This site posed a problem of mixed chemistry: on a largely helical surface, greasy side chains lay among acids and bases, so a binder had to cover the former without leaving the latter short of partners. The target was an RGS domain-containing protein from Myrmicinae ants, possibly just one domain of it, and the binder was a nanobody. Every structure and outcome here was computed, and none was measured in an assay.

Target sequence: MSLSNQMFKCDCIKTNNLTKDELNRITDDVNKALIDSKGNELFESYLSQFKFLDGLVSLRLYNTCSEILNEKQNRSSQSNLSEEALESLITKVKMIKKTIEEEDITAIDFHIMSDLNKALEAKNKEKLLGVLERIKEECQNSLRDLHQNFRCYVLKK

Starting nanobody: QVQLVESGGGLVQAGGSLKVSCAASGRSIIVYDMAWFRQAPGKEREFVSGISYSGSTEYADSVKGRFTISRDNTKNTVSLQMDSLKPEDTAVYYCAAVLLKRSTLSRAGDYSYWGQGTQVTVSS

Co-folded model of the target and the binder:
Amino acid sequence: MSLSNQMFKCDCIKTNNLTKDELNRITDDVNKALIDSKGNELFESYLSQFKFLDGLVSLRLYNTCSEILNEKQNRSSQSNLSEEALESLITKVKMIKKTIEEEDITAIDFHIMSDLNKALEAKNKEKLLGVLERIKEECQNSLRDLHQNFRCYVLKK
Amino acid sequence: QVQLVESGGGLVQAGGSLKVSCAASGRSIIVYDMAWFRQAPGKEREFVSGISYSGSTEYADSVKGRFTISRDNTKNTVSLQMDSLKPEDTAVYYCAAVLLKRSTLSRAGDYSYWGQGTQVTVSS
């Protein structure tokens, strides 16, 4: 199904509740769109409406990694975090690994997966957070072309 | 392919509590939105509760304050804790999963994967 055929469907993407600054920010580049909560929601709606399945998986993985990183960074000032907090992080990274493998997310190459496995073996907080940051960045990078389509779609409205 | 199996249904007295669970297999549910629907005899299937991949929840008005949906991505499960049960809650409860939804969790037609259901019966 071509993108142009999808553009003839009912438009469920609403931008009339955005300020001009918000609209400019979410259409400027993919990073700004993803970190703005309204931009993230609209981009997800766009990906869903036009059935960009690989993009939607990448966006949801980006948001999952971002949530884990924000949670663990908020606790990073507490030295000697409990063994429970580290085991929770390890469990979440294992969950991310399984999802990447099952959804065949090609943006995440063998090099990153090797480093993820090494971080899990070492049970090292900083290495685990570092590999999550790299996974988040690769998901963002994989969304650049779709964000360009989103920008064109939104700005023509 | 996601396969969904509900469990935990049964007979309970009005005012009681029950927890139903949905075990997913075949794929991780981490990127899927999940929901519970129910169907009483002679009635259409109706939305009960949903939980997005990120943990945001929705509840039908008839169950708000009594039911709590939760997900455990590491166990690949979704659960529904049902408190203050009423005879009107008697139904077969179905677990459902979707990747592509329109705008809300409450539309049964959006869901791609369904379980076989578990019977919940609330006696007077």

Numbering runs sequentially along each chain, not by an antibody scheme. A script chose the edits, all in the nanobody, and each round was compared with the incumbent, the best design up to then.

Round 1 changed Y to N at position 53 in CDR2, where the tyrosine lay against target R60 and N63 and hydrogen-bonded to the latter. The edit was expected to reduce affinity sharply. N53 still touched R60 but lost N63, probably because a short amide could not span the same surface as the ring.

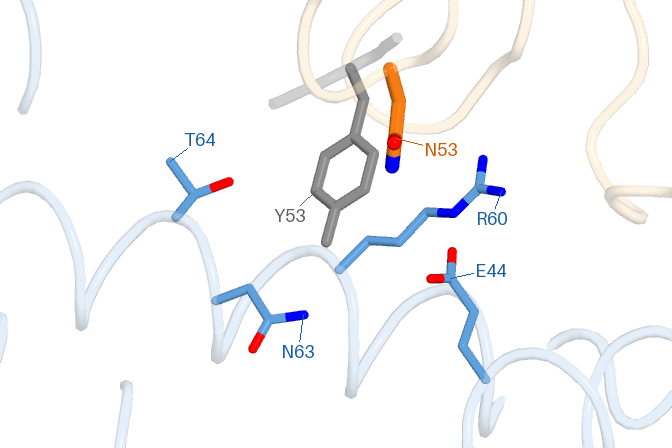
Y to N at position 53 beside target E44, R60, N63 and T64, with the old side chain gray, the new one orange and target residues blue. Throughout, dashed lines are the polar contacts of just the one model drawn; the description keeps to bonds found in a majority of the models.

Round 2 tried S to R at position 54, a CDR2 serine with no lasting target contact. This was expected to enhance affinity, and it became the incumbent. R54 lay along target N63 and formed a salt bridge with E67, so length and positive charge apparently recruited an acid that serine could not reach.

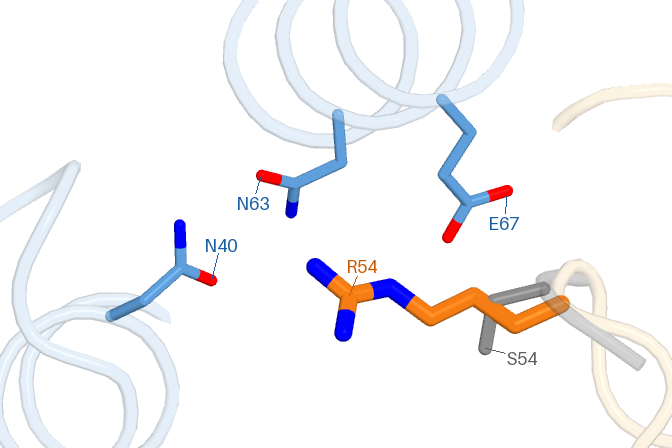
S to R at position 54, with target N40, N63 and E67.

In round 3 the edit was V to P at position 31 in CDR1. The valine rested on target R60 and made a backbone hydrogen bond to it. A large reduction in affinity was predicted. P31 kept both interactions and touched target T99, while binder N73 lost target M95. These contacts hardly explained the drop, though proline may have strained the loop.

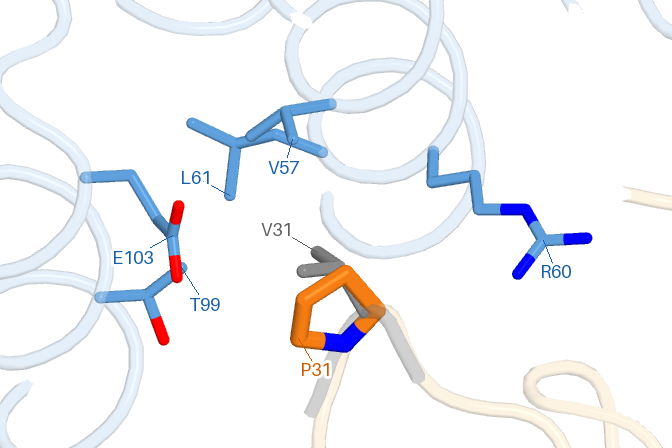
V to P at position 31, with target V57, R60, L61, T99 and E103.

Round 4 made T to S at position 104, a CDR3 residue with no steady hold on the target. Predicted affinity was essentially unchanged and the incumbent stayed. Serine made no steady contact either, so the missing methyl group presumably had little to do.

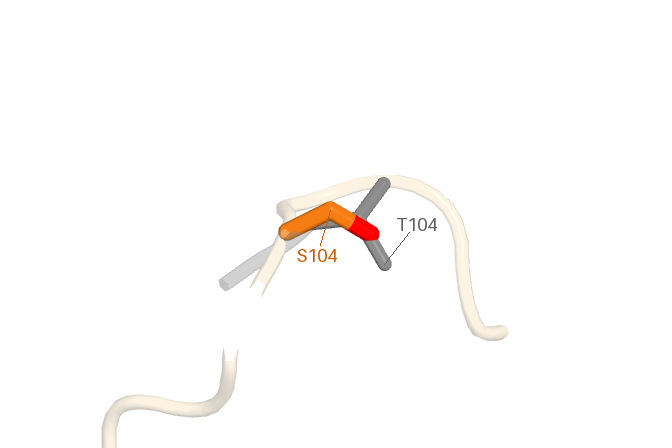
T to S at position 104, with no target residue near enough to draw.

Round 5 combined S to T at position 28 with L to W at position 105. In CDR1, S28 touched and hydrogen-bonded to target T99 and made a backbone hydrogen bond to E102; in CDR3, L105 had no regular partner on the target. Together they were expected to enhance affinity, and both were carried forward. T28 added contact with target K98 and another hydrogen bond to E102, and binder Y53 gained one to target E44. W105 stayed off the interface. The new contacts looked helpful, but this round could not divide the credit.

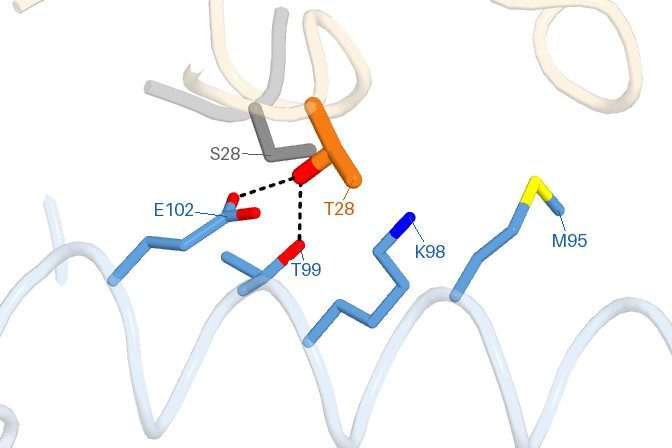
S to T at position 28, with target M95, K98, T99 and E102.

Round 6 paired R to Q at position 27 with D to N at position 33, both in CDR1. R27 touched target E102 and formed a salt bridge with E103, while D33 formed one with target R60. The pair was expected to reduce affinity. Q27 kept E102 and hydrogen-bonded to E103, but N33 only grazed R60. Losing either charge pair could have been responsible.

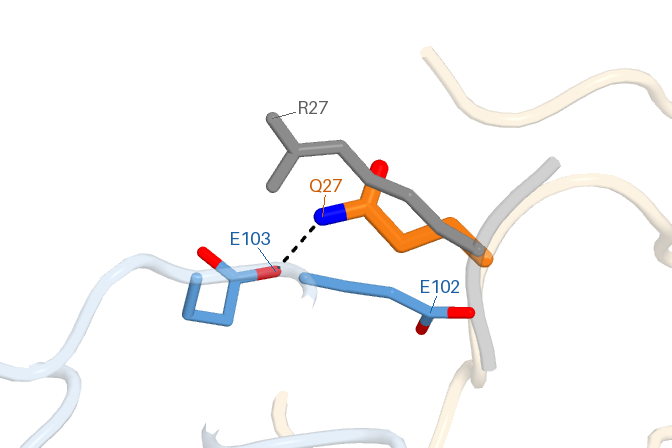
R to Q at position 27, with target E102 and E103.

Round 7 was a reversal, T to S at position 28, where threonine engaged target K98, T99 and E102. Affinity was expected to stay about level, so T28 remained. Serine kept only the backbone hydrogen bond to E102. The threonine's extra contacts thus seemed dispensable, pointing to W105 as a source of the round 5 gain, although no target contact explained how.

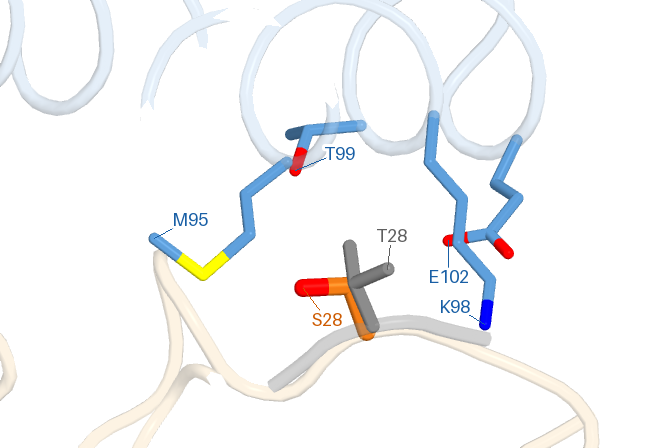
T to S at position 28, with target M95, K98, T99 and E102.

Round 8 brought D to E at position 33 and L to V at position 99. D33 was paired with target R60, and L99 in CDR3 leaned on target V57. The prediction was for reduced affinity. E33 kept the salt bridge but came close to target E44, another acid. V99 touched target L53 instead of V57 and made a backbone hydrogen bond to R60, while binder R54 traded target E67 for E44. Charge repulsion and a smaller hydrophobic side chain were both plausible causes.

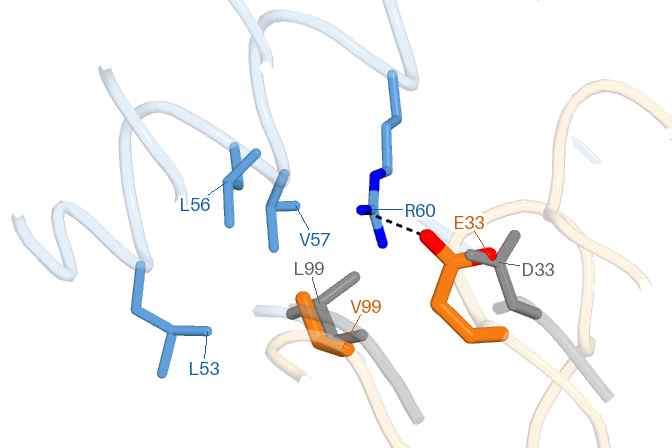
L to V at position 99 and D to E at position 33, with target L53, L56, V57 and R60.

Round 9 changed L to I at position 99, again starting from the leucine against target V57. The isomer was expected to enhance affinity and took over as incumbent. I99 nestled against target L53, L56, V57 and R60, with a backbone hydrogen bond to R60, and binder L100 shifted from target L53 to S48 and L56. Branching near the backbone, with no loss of bulk, probably suited this hydrophobic patch.

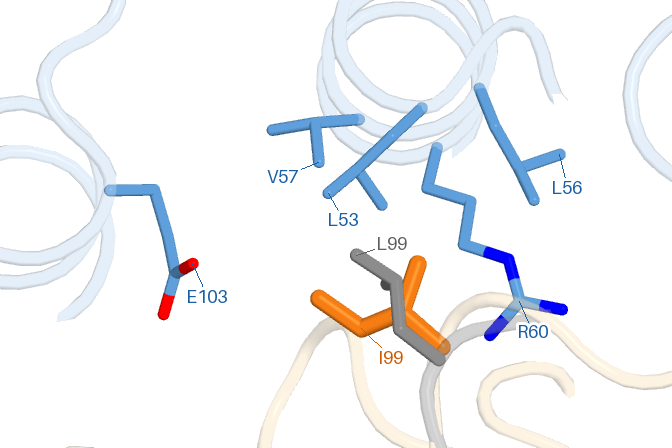
L to I at position 99, with target L53, L56, V57, R60 and E103.

Round 10 tested D to G at position 33, the partner of target R60. Affinity was predicted to fall steeply. Glycine made no lasting contact, and binder I99 lost its side-on contact with R60 too. The aspartate probably both neutralized that arginine and held it in place for its neighbors.

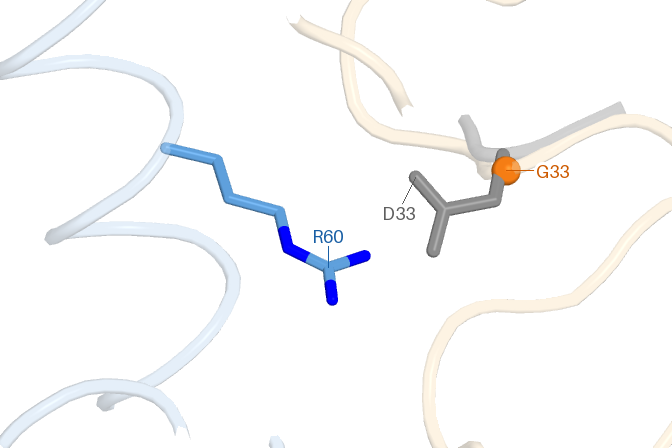
D to G at position 33, with target R60.

Round 11 joined I to F at position 30 with Y to R at position 53. I30 in CDR1 sat against target M95, I96 and T99, while Y53 covered target E44, R60 and N63 and hydrogen-bonded to the acid and the amide. The combination was expected to reduce affinity greatly. No reliable binding arrangement emerged, so there were no new contacts to read. Crowding at 30 or a positive charge beside target R60 might have been the cause.

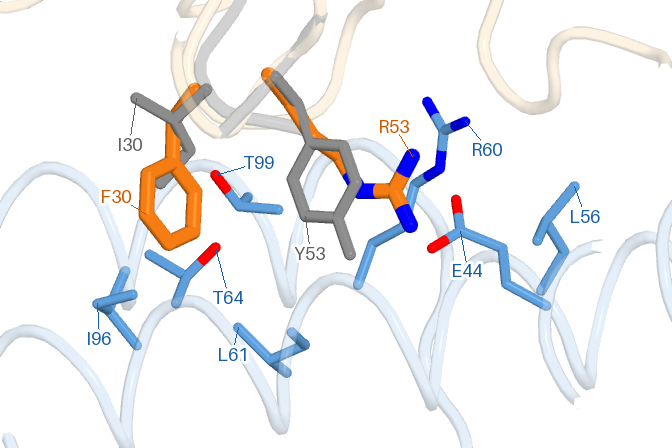
Y to R at position 53 and I to F at position 30, overlaid on the earlier pose, with target E44, L56, R60, L61, T64, I96 and T99.

Round 12 made V to T at position 31, where valine touched target R60 and T99 and bonded to R60 through its backbone. Modelled affinity went down. T31 retained R60 but lost T99, and binder Y32 lost a hydrogen bond to target E103. Since the two side chains are similar in shape, the spot seemed to prefer a methyl to a hydroxyl.

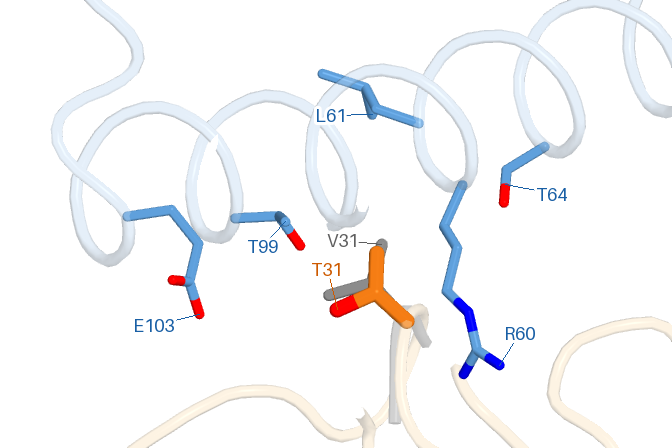
V to T at position 31, with target R60, L61, T64, T99 and E103.

Round 13 put V to R at position 31 together with Y to W at position 32. V31 lay against target R60 and T99, and Y32 touched and hydrogen-bonded to target E103. A severe loss of affinity was expected. The complex could not be modelled with any certainty. Both replacements were bulkier, and the arginine may have been repelled by target R60, but neither edit was tested alone.

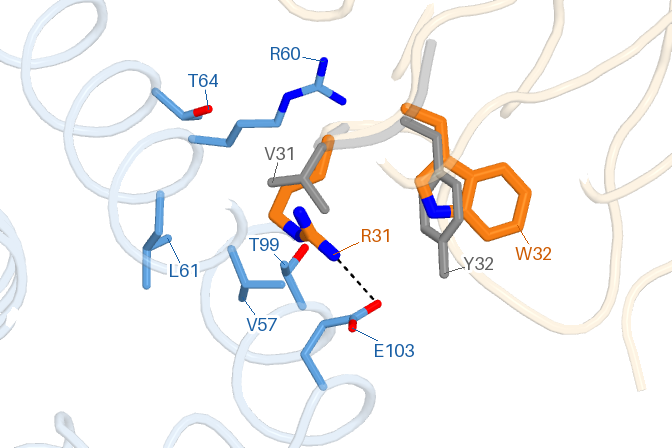
V to R at position 31 and Y to W at position 32, with target V57, R60, L61, T64, T99 and E103.

Round 14 tried R to N at position 27, whose arginine touched target E102, hydrogen-bonded to its backbone and paired with E103. No real change in affinity was predicted, and R27 stayed. N27 still touched E102 and hydrogen-bonded to E103. A neutral polar group apparently sufficed, which made position 33 the likelier source of the round 6 loss.

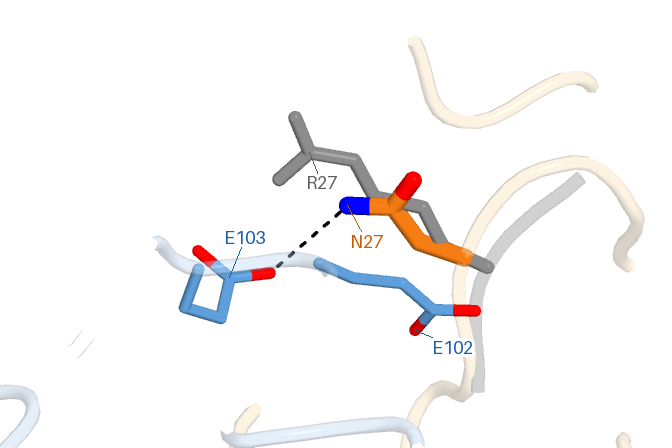
R to N at position 27, with target E102 and E103.

Round 15 combined T to S at position 28 with R to L at position 102. T28 engaged target K98, T99 and E102, while R102 in CDR3 sat near the similarly charged target K51. These edits were expected to reduce affinity markedly. The nanobody adopted a different pose, with S28 off the target and L102 just brushing target T99. Because serine had been tolerated in round 7, suspicion fell on the leucine or the combination.

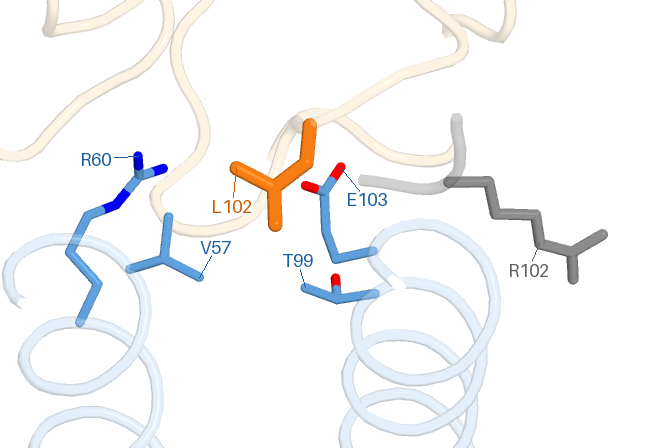
R to L at position 102, with the old binder overlaid on the new pose, beside target V57, R60, T99 and E103.

Round 16 changed R to S at position 102, the arginine near target K51. Expected affinity held about steady, leaving the incumbent in place. S102 had no persistent contact. The nearby like charge therefore seemed to cost little, and losing the arginine could not by itself explain round 15.

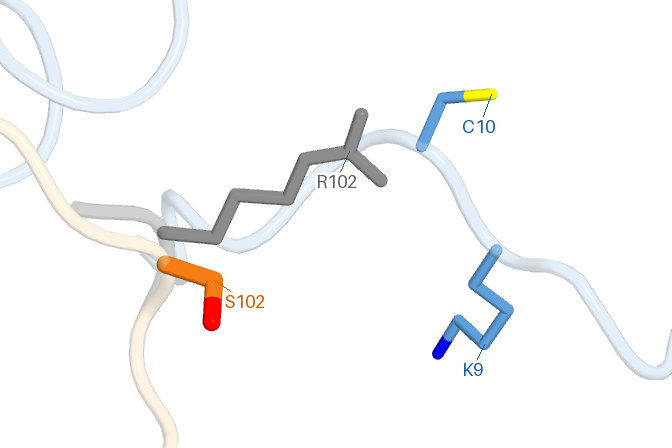
R to S at position 102, with target K9 and C10.

Round 17 made I to F at position 30 alone, replacing the isoleucine against target M95, I96 and T99. It was expected to reduce affinity. F30 kept M95 and I96 but exchanged T99 for T64, and binder R27 and Y53 each lost a hydrogen bond. The ring probably fitted poorly enough to shift its surroundings. The loss was milder than in round 11, suggesting that R53 had added to the damage there.

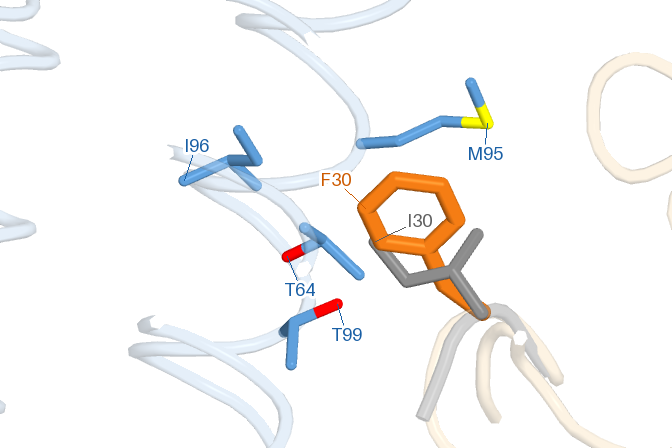
I to F at position 30, with target T64, M95, I96 and T99.

The best design overall came from round 9 and carried S to T at position 28, S to R at position 54, L to I at position 99 and L to W at position 105. Its interface was modelled with confidence, and it was expected to bind far more tightly than the starting nanobody.

Final sequence: QVQLVESGGGLVQAGGSLKVSCAASGRTIIVYDMAWFRQAPGKEREFVSGISYRGSTEYADSVKGRFTISRDNTKNTVSLQMDSLKPEDTAVYYCAAVILKRSTWSRAGDYSYWGQGTQVTVSS

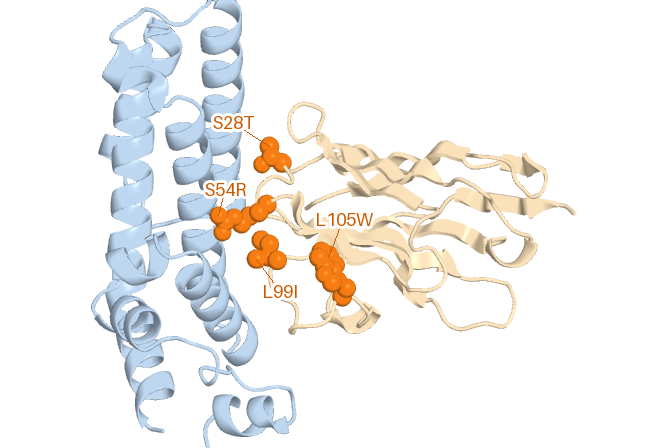
The final complex, with the target pale blue, the binder pale orange and the side chains that differ from the start as orange spheres.

Taken together, the predictions favored a binder organized around target R60: aspartate at 33 to pair with it, and tyrosine at 53 to lie against it while bonding to target E44 and N63. They favored branched aliphatic side chains for the nonpolar contacts, with isoleucine at 30 against target M95 and I96, valine at 31 beside R60 and T99, and isoleucine at 99 on L53, L56 and V57. Arginine at 54 was favored for reaching target E67, and tryptophan at 105 seemed useful for reasons the contacts left unclear. Binder positions 27, 28, 102 and 104 each tolerated a small polar substitute. The predictions argued against removing the acid at 33, a short amide at 53, a ring at 30, and proline or threonine at 31. On the weaker evidence of paired edits, they also disfavored glutamate at 33, arginine at 31 or 53, and leucine at 102.